# Shaping a minibinder against a SinR-like protein

Let's begin with a phenylalanine. It sits on a strand of our target, a SinR-like protein, and side chains from two helices of a 65-residue minibinder gather around its ring. All the structures and effects we discuss come from a structure prediction model, and real binding may differ.

Here is the target: MSVYAITYDLKKPNQDYDDLNEKIKSLGAYSKRFDSFWLVDSSLSASEIRDKLKKEIDSDDSLLVIETKKHWASFNLAEGACKWLKSESRTF

And here is the starting binder: MSEVEREFYRRLMAAVRAGSTSAAVAVMVNGLDALPRSGLSERQIRAEGNRMARALMRAVEEMNQ

Predicted starting complex, target first:
Amino acid sequence: MSVYAITYDLKKPNQDYDDLNEKIKSLGAYSKRFDSFWLVDSSLSASEIRDKLKKEIDSDDSLLVIETKKHWASFNLAEGACKWLKSESRTF
Amino acid sequence: MSEVEREFYRRLMAAVRAGSTSAAVAVMVNGLDALPRSGLSERQIRAEGNRMARALMRAVEEMNQ
């Protein structure tokens, strides 16, 4: 399992994106940091996550899935995000 | 723009120079967590967060080329 950052740029911001949000939540333990930026702990690959999520967005929308590395502890992270990342249930 | 957003761009550029996508993600997490504590209105927080997310996407795409 790895921690992924998921970010996107939706061209029609007034649409209801509940299906996308629920799909992201289904990937694993999650922490939503912003409207279009999430951290997710998942056993899927980056490509598998991308393929699952792109079904919920338009072809004109942008999606990026970034696998993170264990060395994140060397960065000065905010307390809330740091606590979530250091949890024993997180995998890298 | 706020000091949070200015610091974000500075640190994002450092991550790009280092070629480190993990550093870029950490910079984004720190920036987003700082925005609500910056004294900005909700409209300003949304606008700055959106600009920061777009900048992250461009930076990572460039690093992957």

That ring is target Phe37, surrounded by binder Met28, Val29 and Leu32 from helix 2 and Leu56 from helix 3. Helix 2 also follows the target loop around Phe75. Salt bridges join binder Asp33 to target Arg33, and binder Arg54 to target Asp9. At each step, a script mutates the best design so far, the incumbent, and we compare the two.

## The loop at Lys69 and the strand at Asp9

The first step is S22T, and the modelled interface improves. Binder Ser22, on helix 2, hydrogen-bonds to the backbone of target Lys69. Threonine keeps that bond and also rests against target His71 and Trp72, although binder Leu32 loses touch with target Arg33. The likely advantage is an extra methyl group that adds packing without giving up the hydroxyl. We carry Thr22 forward.

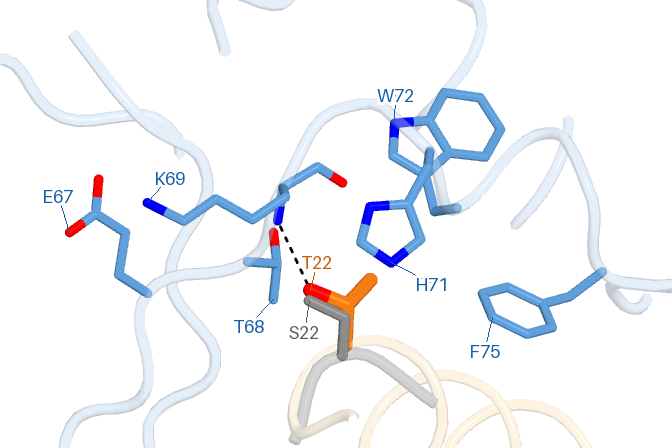
S22T beside target Lys69, His71 and Trp72, with the old side chain in gray, the new one in orange and target residues in blue. Here and below, any dashes link polar atoms that lie close in one sampled model; the description keeps to bonds found in a majority of the models.

Next comes A53R, which is predicted to be beneficial. On helix 3, alanine only grazes target Thr7 and Ser36. Arginine lies along both and reaches target Phe37, while hydrogen-bonding to the backbone of Tyr8 and forming a salt bridge with Asp9. Its long stem and charged tip seem to suit a patch where nonpolar surface adjoins an acid. Binder Met57 gives up its contact with target Leu63, but Arg53 joins the incumbent.

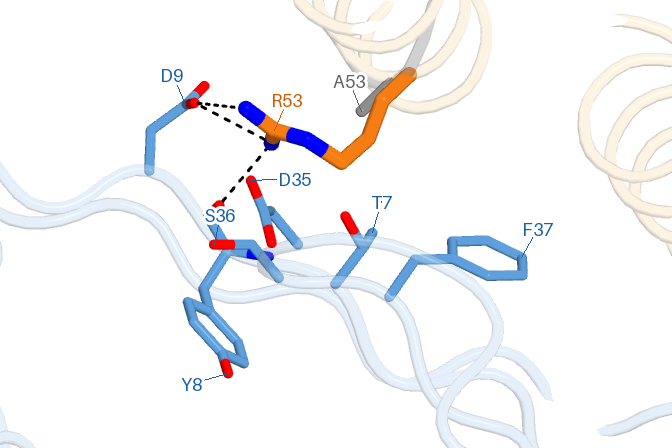
A53R with target Thr7, Tyr8, Asp9, Ser36 and Phe37.

With I45Y+R53K+L56F+E61S, all on helix 3, the modelled interface deteriorates. The new rings gain contacts: Tyr45 with target Phe34, and Phe56 with target Thr7 and Ile66 as well as Phe37. Ser61 loses a faint touch on target Leu64. Lys53 still meets target Tyr8 and Ser36, but loses the Asp9 salt bridge and the packing against Thr7 and Phe37. That may be the cost, though we cannot separate the four mutations, and none is kept.

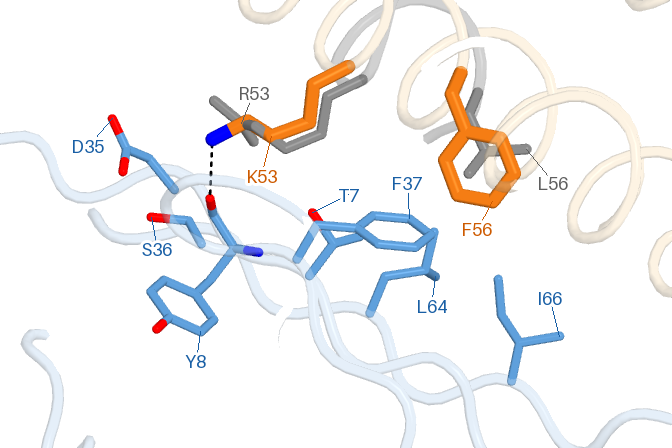
R53K+L56F among target Thr7, Tyr8, Ser36, Phe37 and Ile66.

R17A is predicted to be neutral. Neither side chain at this helix 1 position makes a lasting contact with the target, so there is probably little to gain or lose. Arg17 stays.

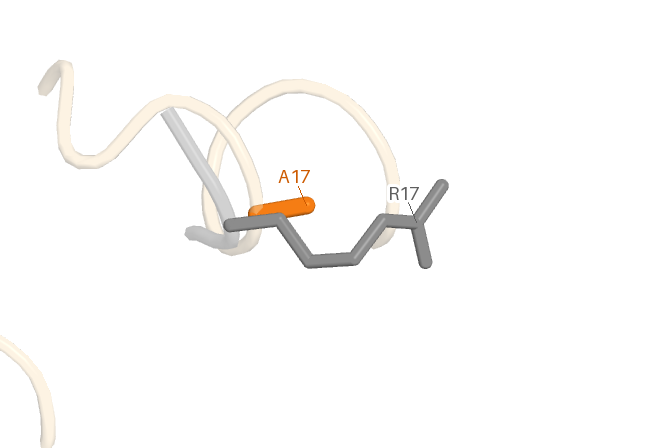
R17A, with no target residue near enough to be drawn.

## Around Arg33, Phe34 and Asp9

Now take M28V+D33P+R46A+G49K. The modelled interface deteriorates sharply. On helix 2, Pro33 loses the salt bridge to target Arg33, while Val28 keeps target Phe37 and adds Phe34. On helix 3, Lys49 also meets Phe34, and Ala46 drops marginal contacts. Elsewhere, binder Val29, Leu32 and Met57 part from target Leu39, Phe37 and Ser62, respectively. Proline is a plausible culprit, since it removes a charge and can distort a helix, but this step does not isolate it. The incumbent stands.

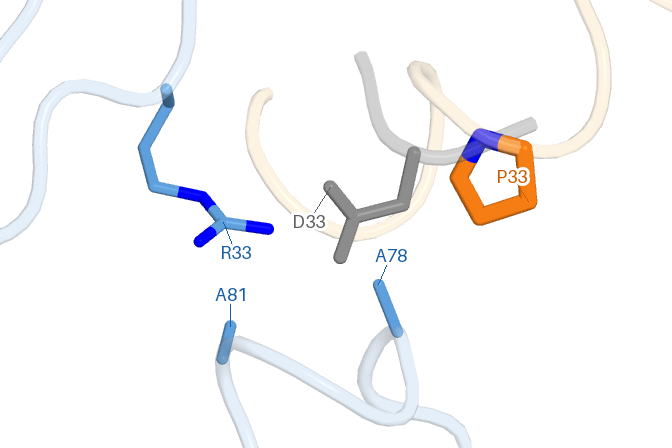
D33P near target Arg33, Ala78 and Ala81.

R54K leaves the modelled interface about as good as before. On helix 3, the salt bridge from Arg54 to target Asp9 fades to a glancing contact, while binder Arg53 gains a hydrogen bond to target Thr7. Perhaps Arg53 already serves this acid well enough. We retain Arg54.

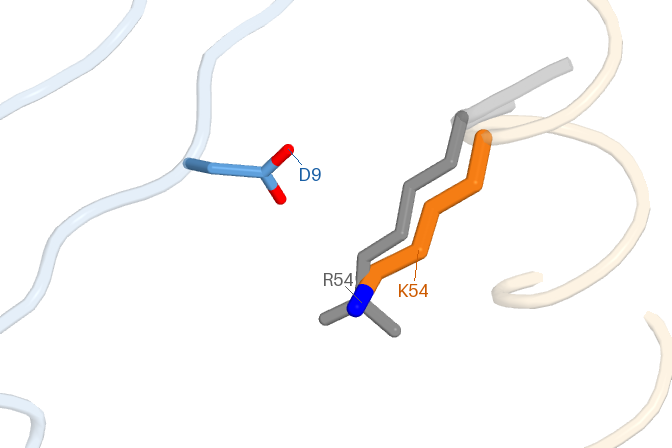
R54K next to target Asp9.

For I45L, the prediction is neutral. Both isomers merely brush target Phe34 from helix 3, so moving the branch in the side chain apparently achieves little. Ile45 remains.

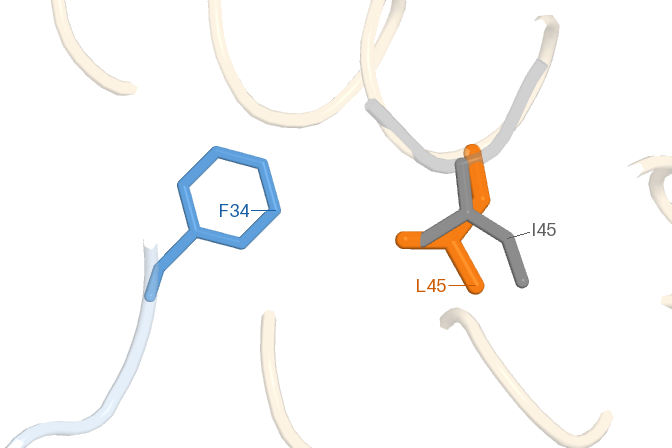
I45L beside target Phe34.

The next step, R53L, is predicted to be deleterious. Leucine still lies against target Ser36 and Phe37, but loses the Thr7 contact, the hydrogen bond to the Tyr8 backbone and the Asp9 salt bridge. Because this mutation comes alone, it gives us better grounds to infer that nonpolar bulk is insufficient here, and that arginine's reach and polar tip matter. Arg53 keeps its place.

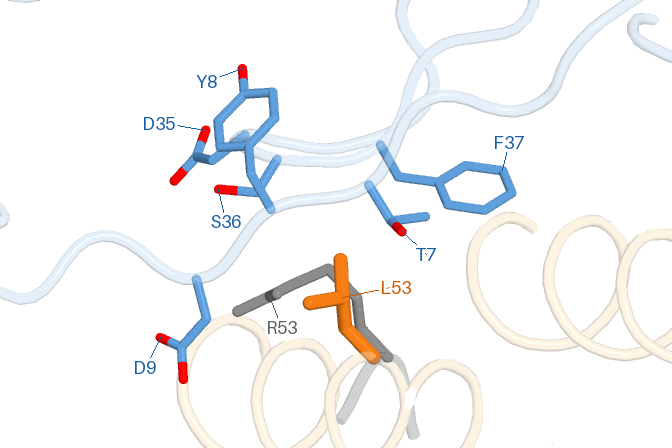
R53L with target Thr7, Tyr8, Asp9, Ser36 and Phe37.

## Along helix 2 and its flanks

With A23G, the modelled interface neither improves nor deteriorates. The alanine methyl on helix 2 leans on target Phe75, whereas glycine hardly reaches the ring. That small contact seems dispensable, but removing it brings no advantage, so Ala23 stays.

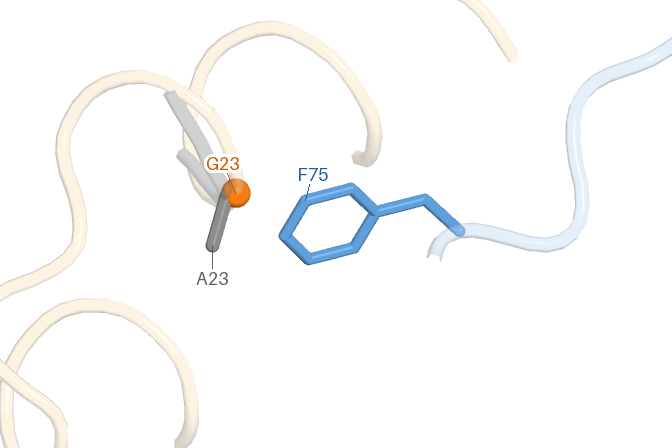
A23G beside target Phe75.

Then we have V4I+V16K+T21S+P36Y, and the modelled interface improves. Positions 4 and 16, on helix 1, have no stable target contact before or after. On helix 2, Ser21 replaces threonine's light touch with a hydrogen bond to the backbone of target Glu67. Tyr36 bonds to the backbone of target Arg33, where proline has no steady contact. Binder Asn50 also gains contact with target Phe34, and Arg53 a hydrogen bond to target Thr7. Securing both ends of helix 2 is an attractive explanation, but the credit belongs to the group. All four mutations enter the incumbent.

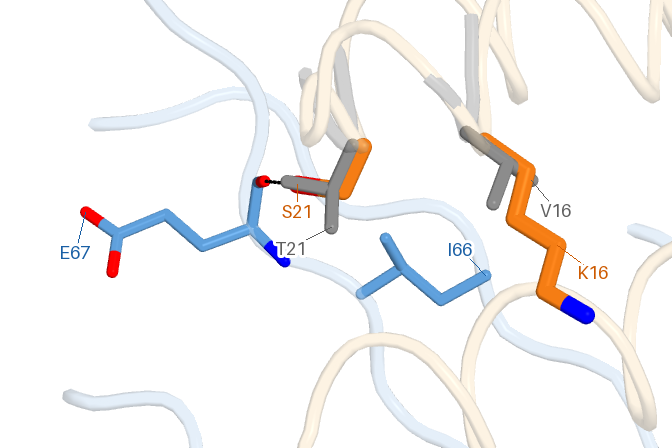
T21S+V16K, shown with target Ile66 and Glu67.

## From Asp9 across the aromatic rings

R54H comes out neutral in the prediction. Histidine trades the salt bridge with target Asp9 for a hydrogen bond, and binder Arg53 and Met57 shed some packing. Taken with the lysine result, this suggests that a salt bridge from position 54 is optional while Arg53 is present. The incumbent keeps Arg54.

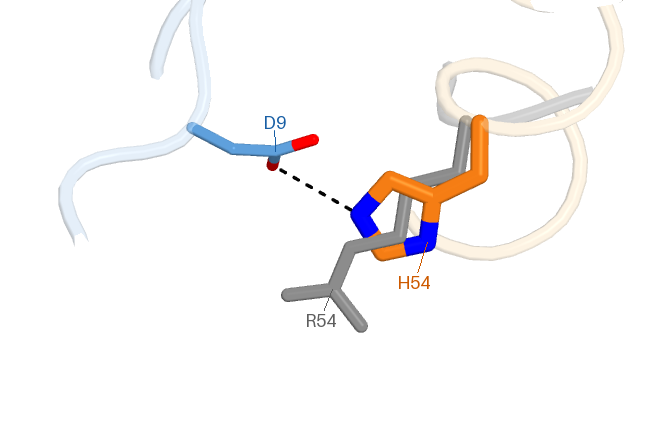
R54H next to target Asp9.

After L32M, the modelled interface holds level. Leucine on helix 2 spans target Arg33, Phe34 and Phe37, while methionine keeps only Phe34. Binder Arg53 also leaves Phe37, but binder Val29 meets that ring and Thr22 meets target Trp72. These shifts may offset each other, and Leu32 is retained.

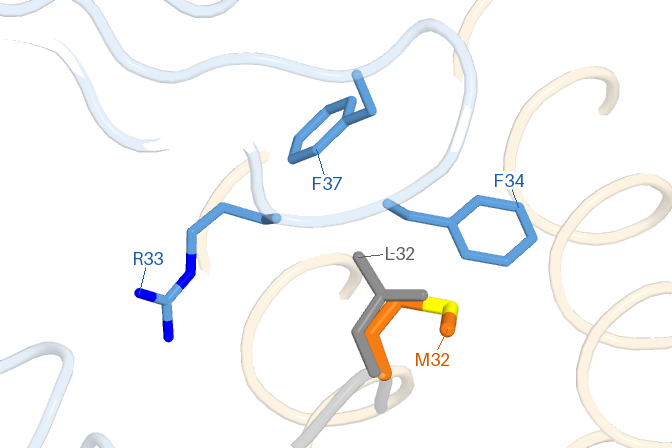
L32M among target Arg33, Phe34 and Phe37.

A26G is expected to be neutral. Alanine on helix 2 sits against target Phe75, whereas glycine only skims Trp72, Phe75 and Leu77. Binder Thr22 loses Phe75 too. The contacts do not explain why these losses cost so little. Ala26 stays.

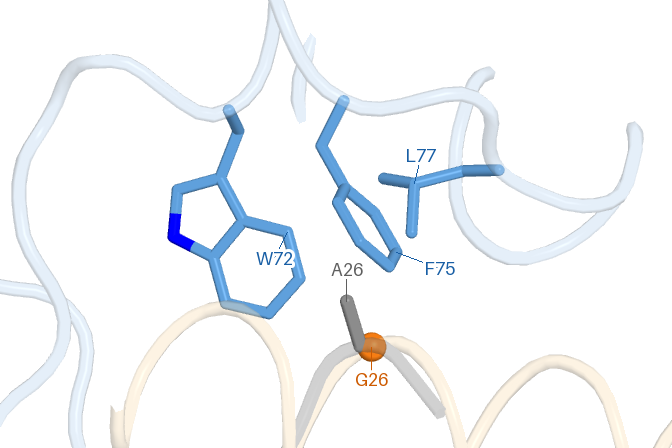
A26G with target Trp72, Phe75 and Leu77.

Consider Y36Q+R53N+L56I+M57L, which is predicted to be deleterious. Gln36 preserves the bond to the backbone of target Arg33. Asn53 keeps hydrogen bonds to target Thr7 and Tyr8, but loses arginine's packing and salt bridge. Ile56 scarcely reaches target Phe37, and Leu57 lets go of target Ser62. Binder Arg54 loses its salt bridge too, and binder Asn30 its bond to target Asn76. Leaving Asp9 without a charged partner could explain the result, as could the looser packing. We keep none of these mutations.

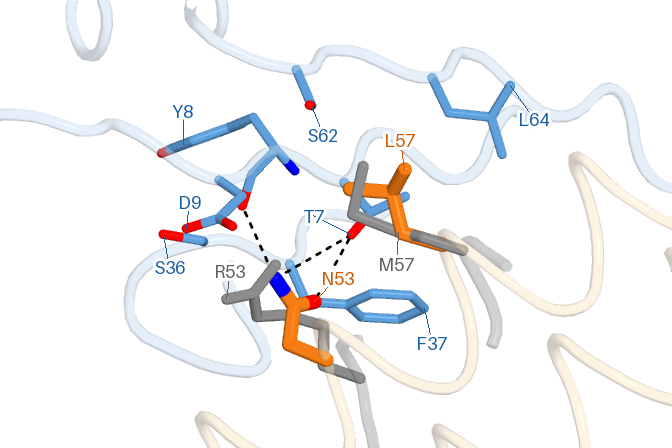
R53N+M57L with target Thr7, Tyr8, Asp9, Phe37, Ser62 and Leu64.

G49A makes no appreciable difference to the predicted outcome. The added methyl on helix 3 turns a faint touch on target Phe34 into a fuller contact, apparently too small a gain to matter. Gly49 remains.

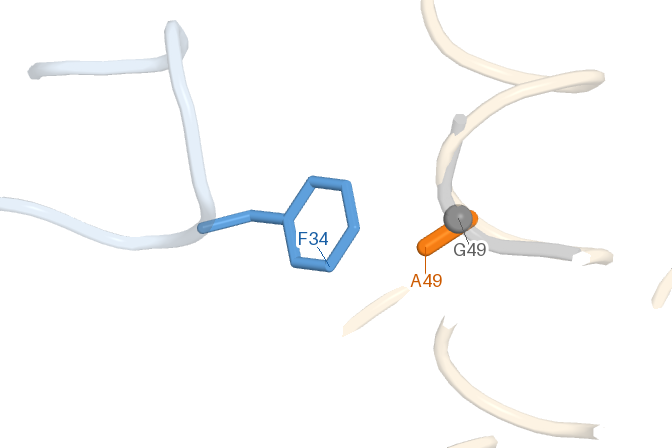
G49A beside target Phe34.

With A26P, the computed effect is neutral. Proline rests against target Trp72 in place of Phe75. Binder Thr22 and Ala23 also leave Phe75, and Thr22 moves its hydrogen bond from the backbone of target Lys69 to that of Glu67. This early stretch of helix 2 may allow more than one arrangement. Ala26 stays in the incumbent.

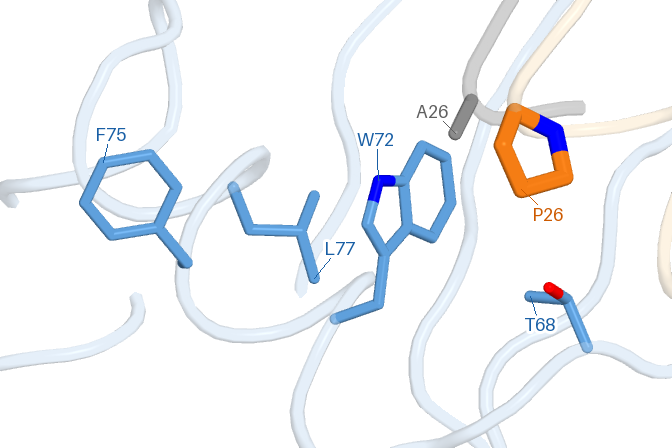
A26P among target Thr68, Trp72, Phe75 and Leu77.

## The whole interface

The best design carries V4I+V16K+T21S+S22T+P36Y+A53R. Its modelled interface improves greatly on the starting one and is predicted with confidence.

Here is its sequence: MSEIEREFYRRLMAAKRAGSSTAAVAVMVNGLDALYRSGLSERQIRAEGNRMRRALMRAVEEMNQ

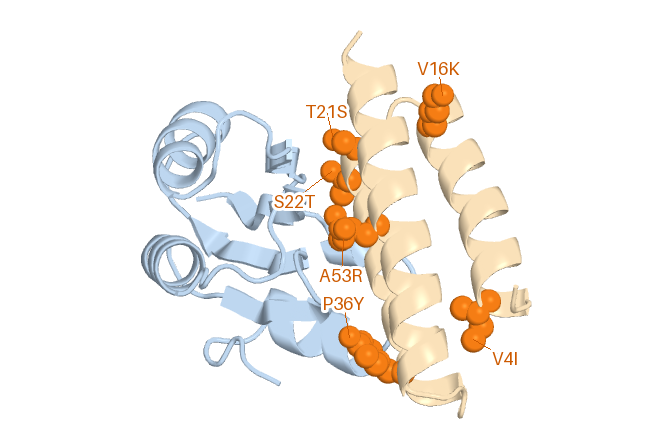
The final complex, with the target in pale blue, the binder in pale orange and side chains that differ from the start as orange spheres.

So what does this target want? The predictions most clearly favor arginine at binder position 53, long enough to lie across target Thr7, Ser36 and Phe37 while engaging the Tyr8 backbone and Asp9. They also favor threonine at 22, which combines a hydrogen bond to the target backbone with packing, against Thr68 and Phe75 in the final design. Hydrogen-bonding side chains at 21 and 36 are favored as part of a group.

Between these sit the binder's nonpolar residues: Met28, Leu32 and Leu56 around target Phe37, and Val25, Val29, Met57 and Val60 across the strands. Binder Asn30 bonds to a target loop's backbone, and Asp33 pairs with target Arg33. For these, our evidence is mostly their modelled contacts. Positions 17, 23, 26, 32, 45, 49 and 54 tolerate the single mutations tried, without gain.

The predictions argue against leucine at 53 and, less certainly, against lysine or asparagine there and proline at 33, which appear only alongside other mutations. What they favor is a nonpolar face over the target's strands, hydrogen bonds to its backbone at the edges, and an arginine reaching to Asp9.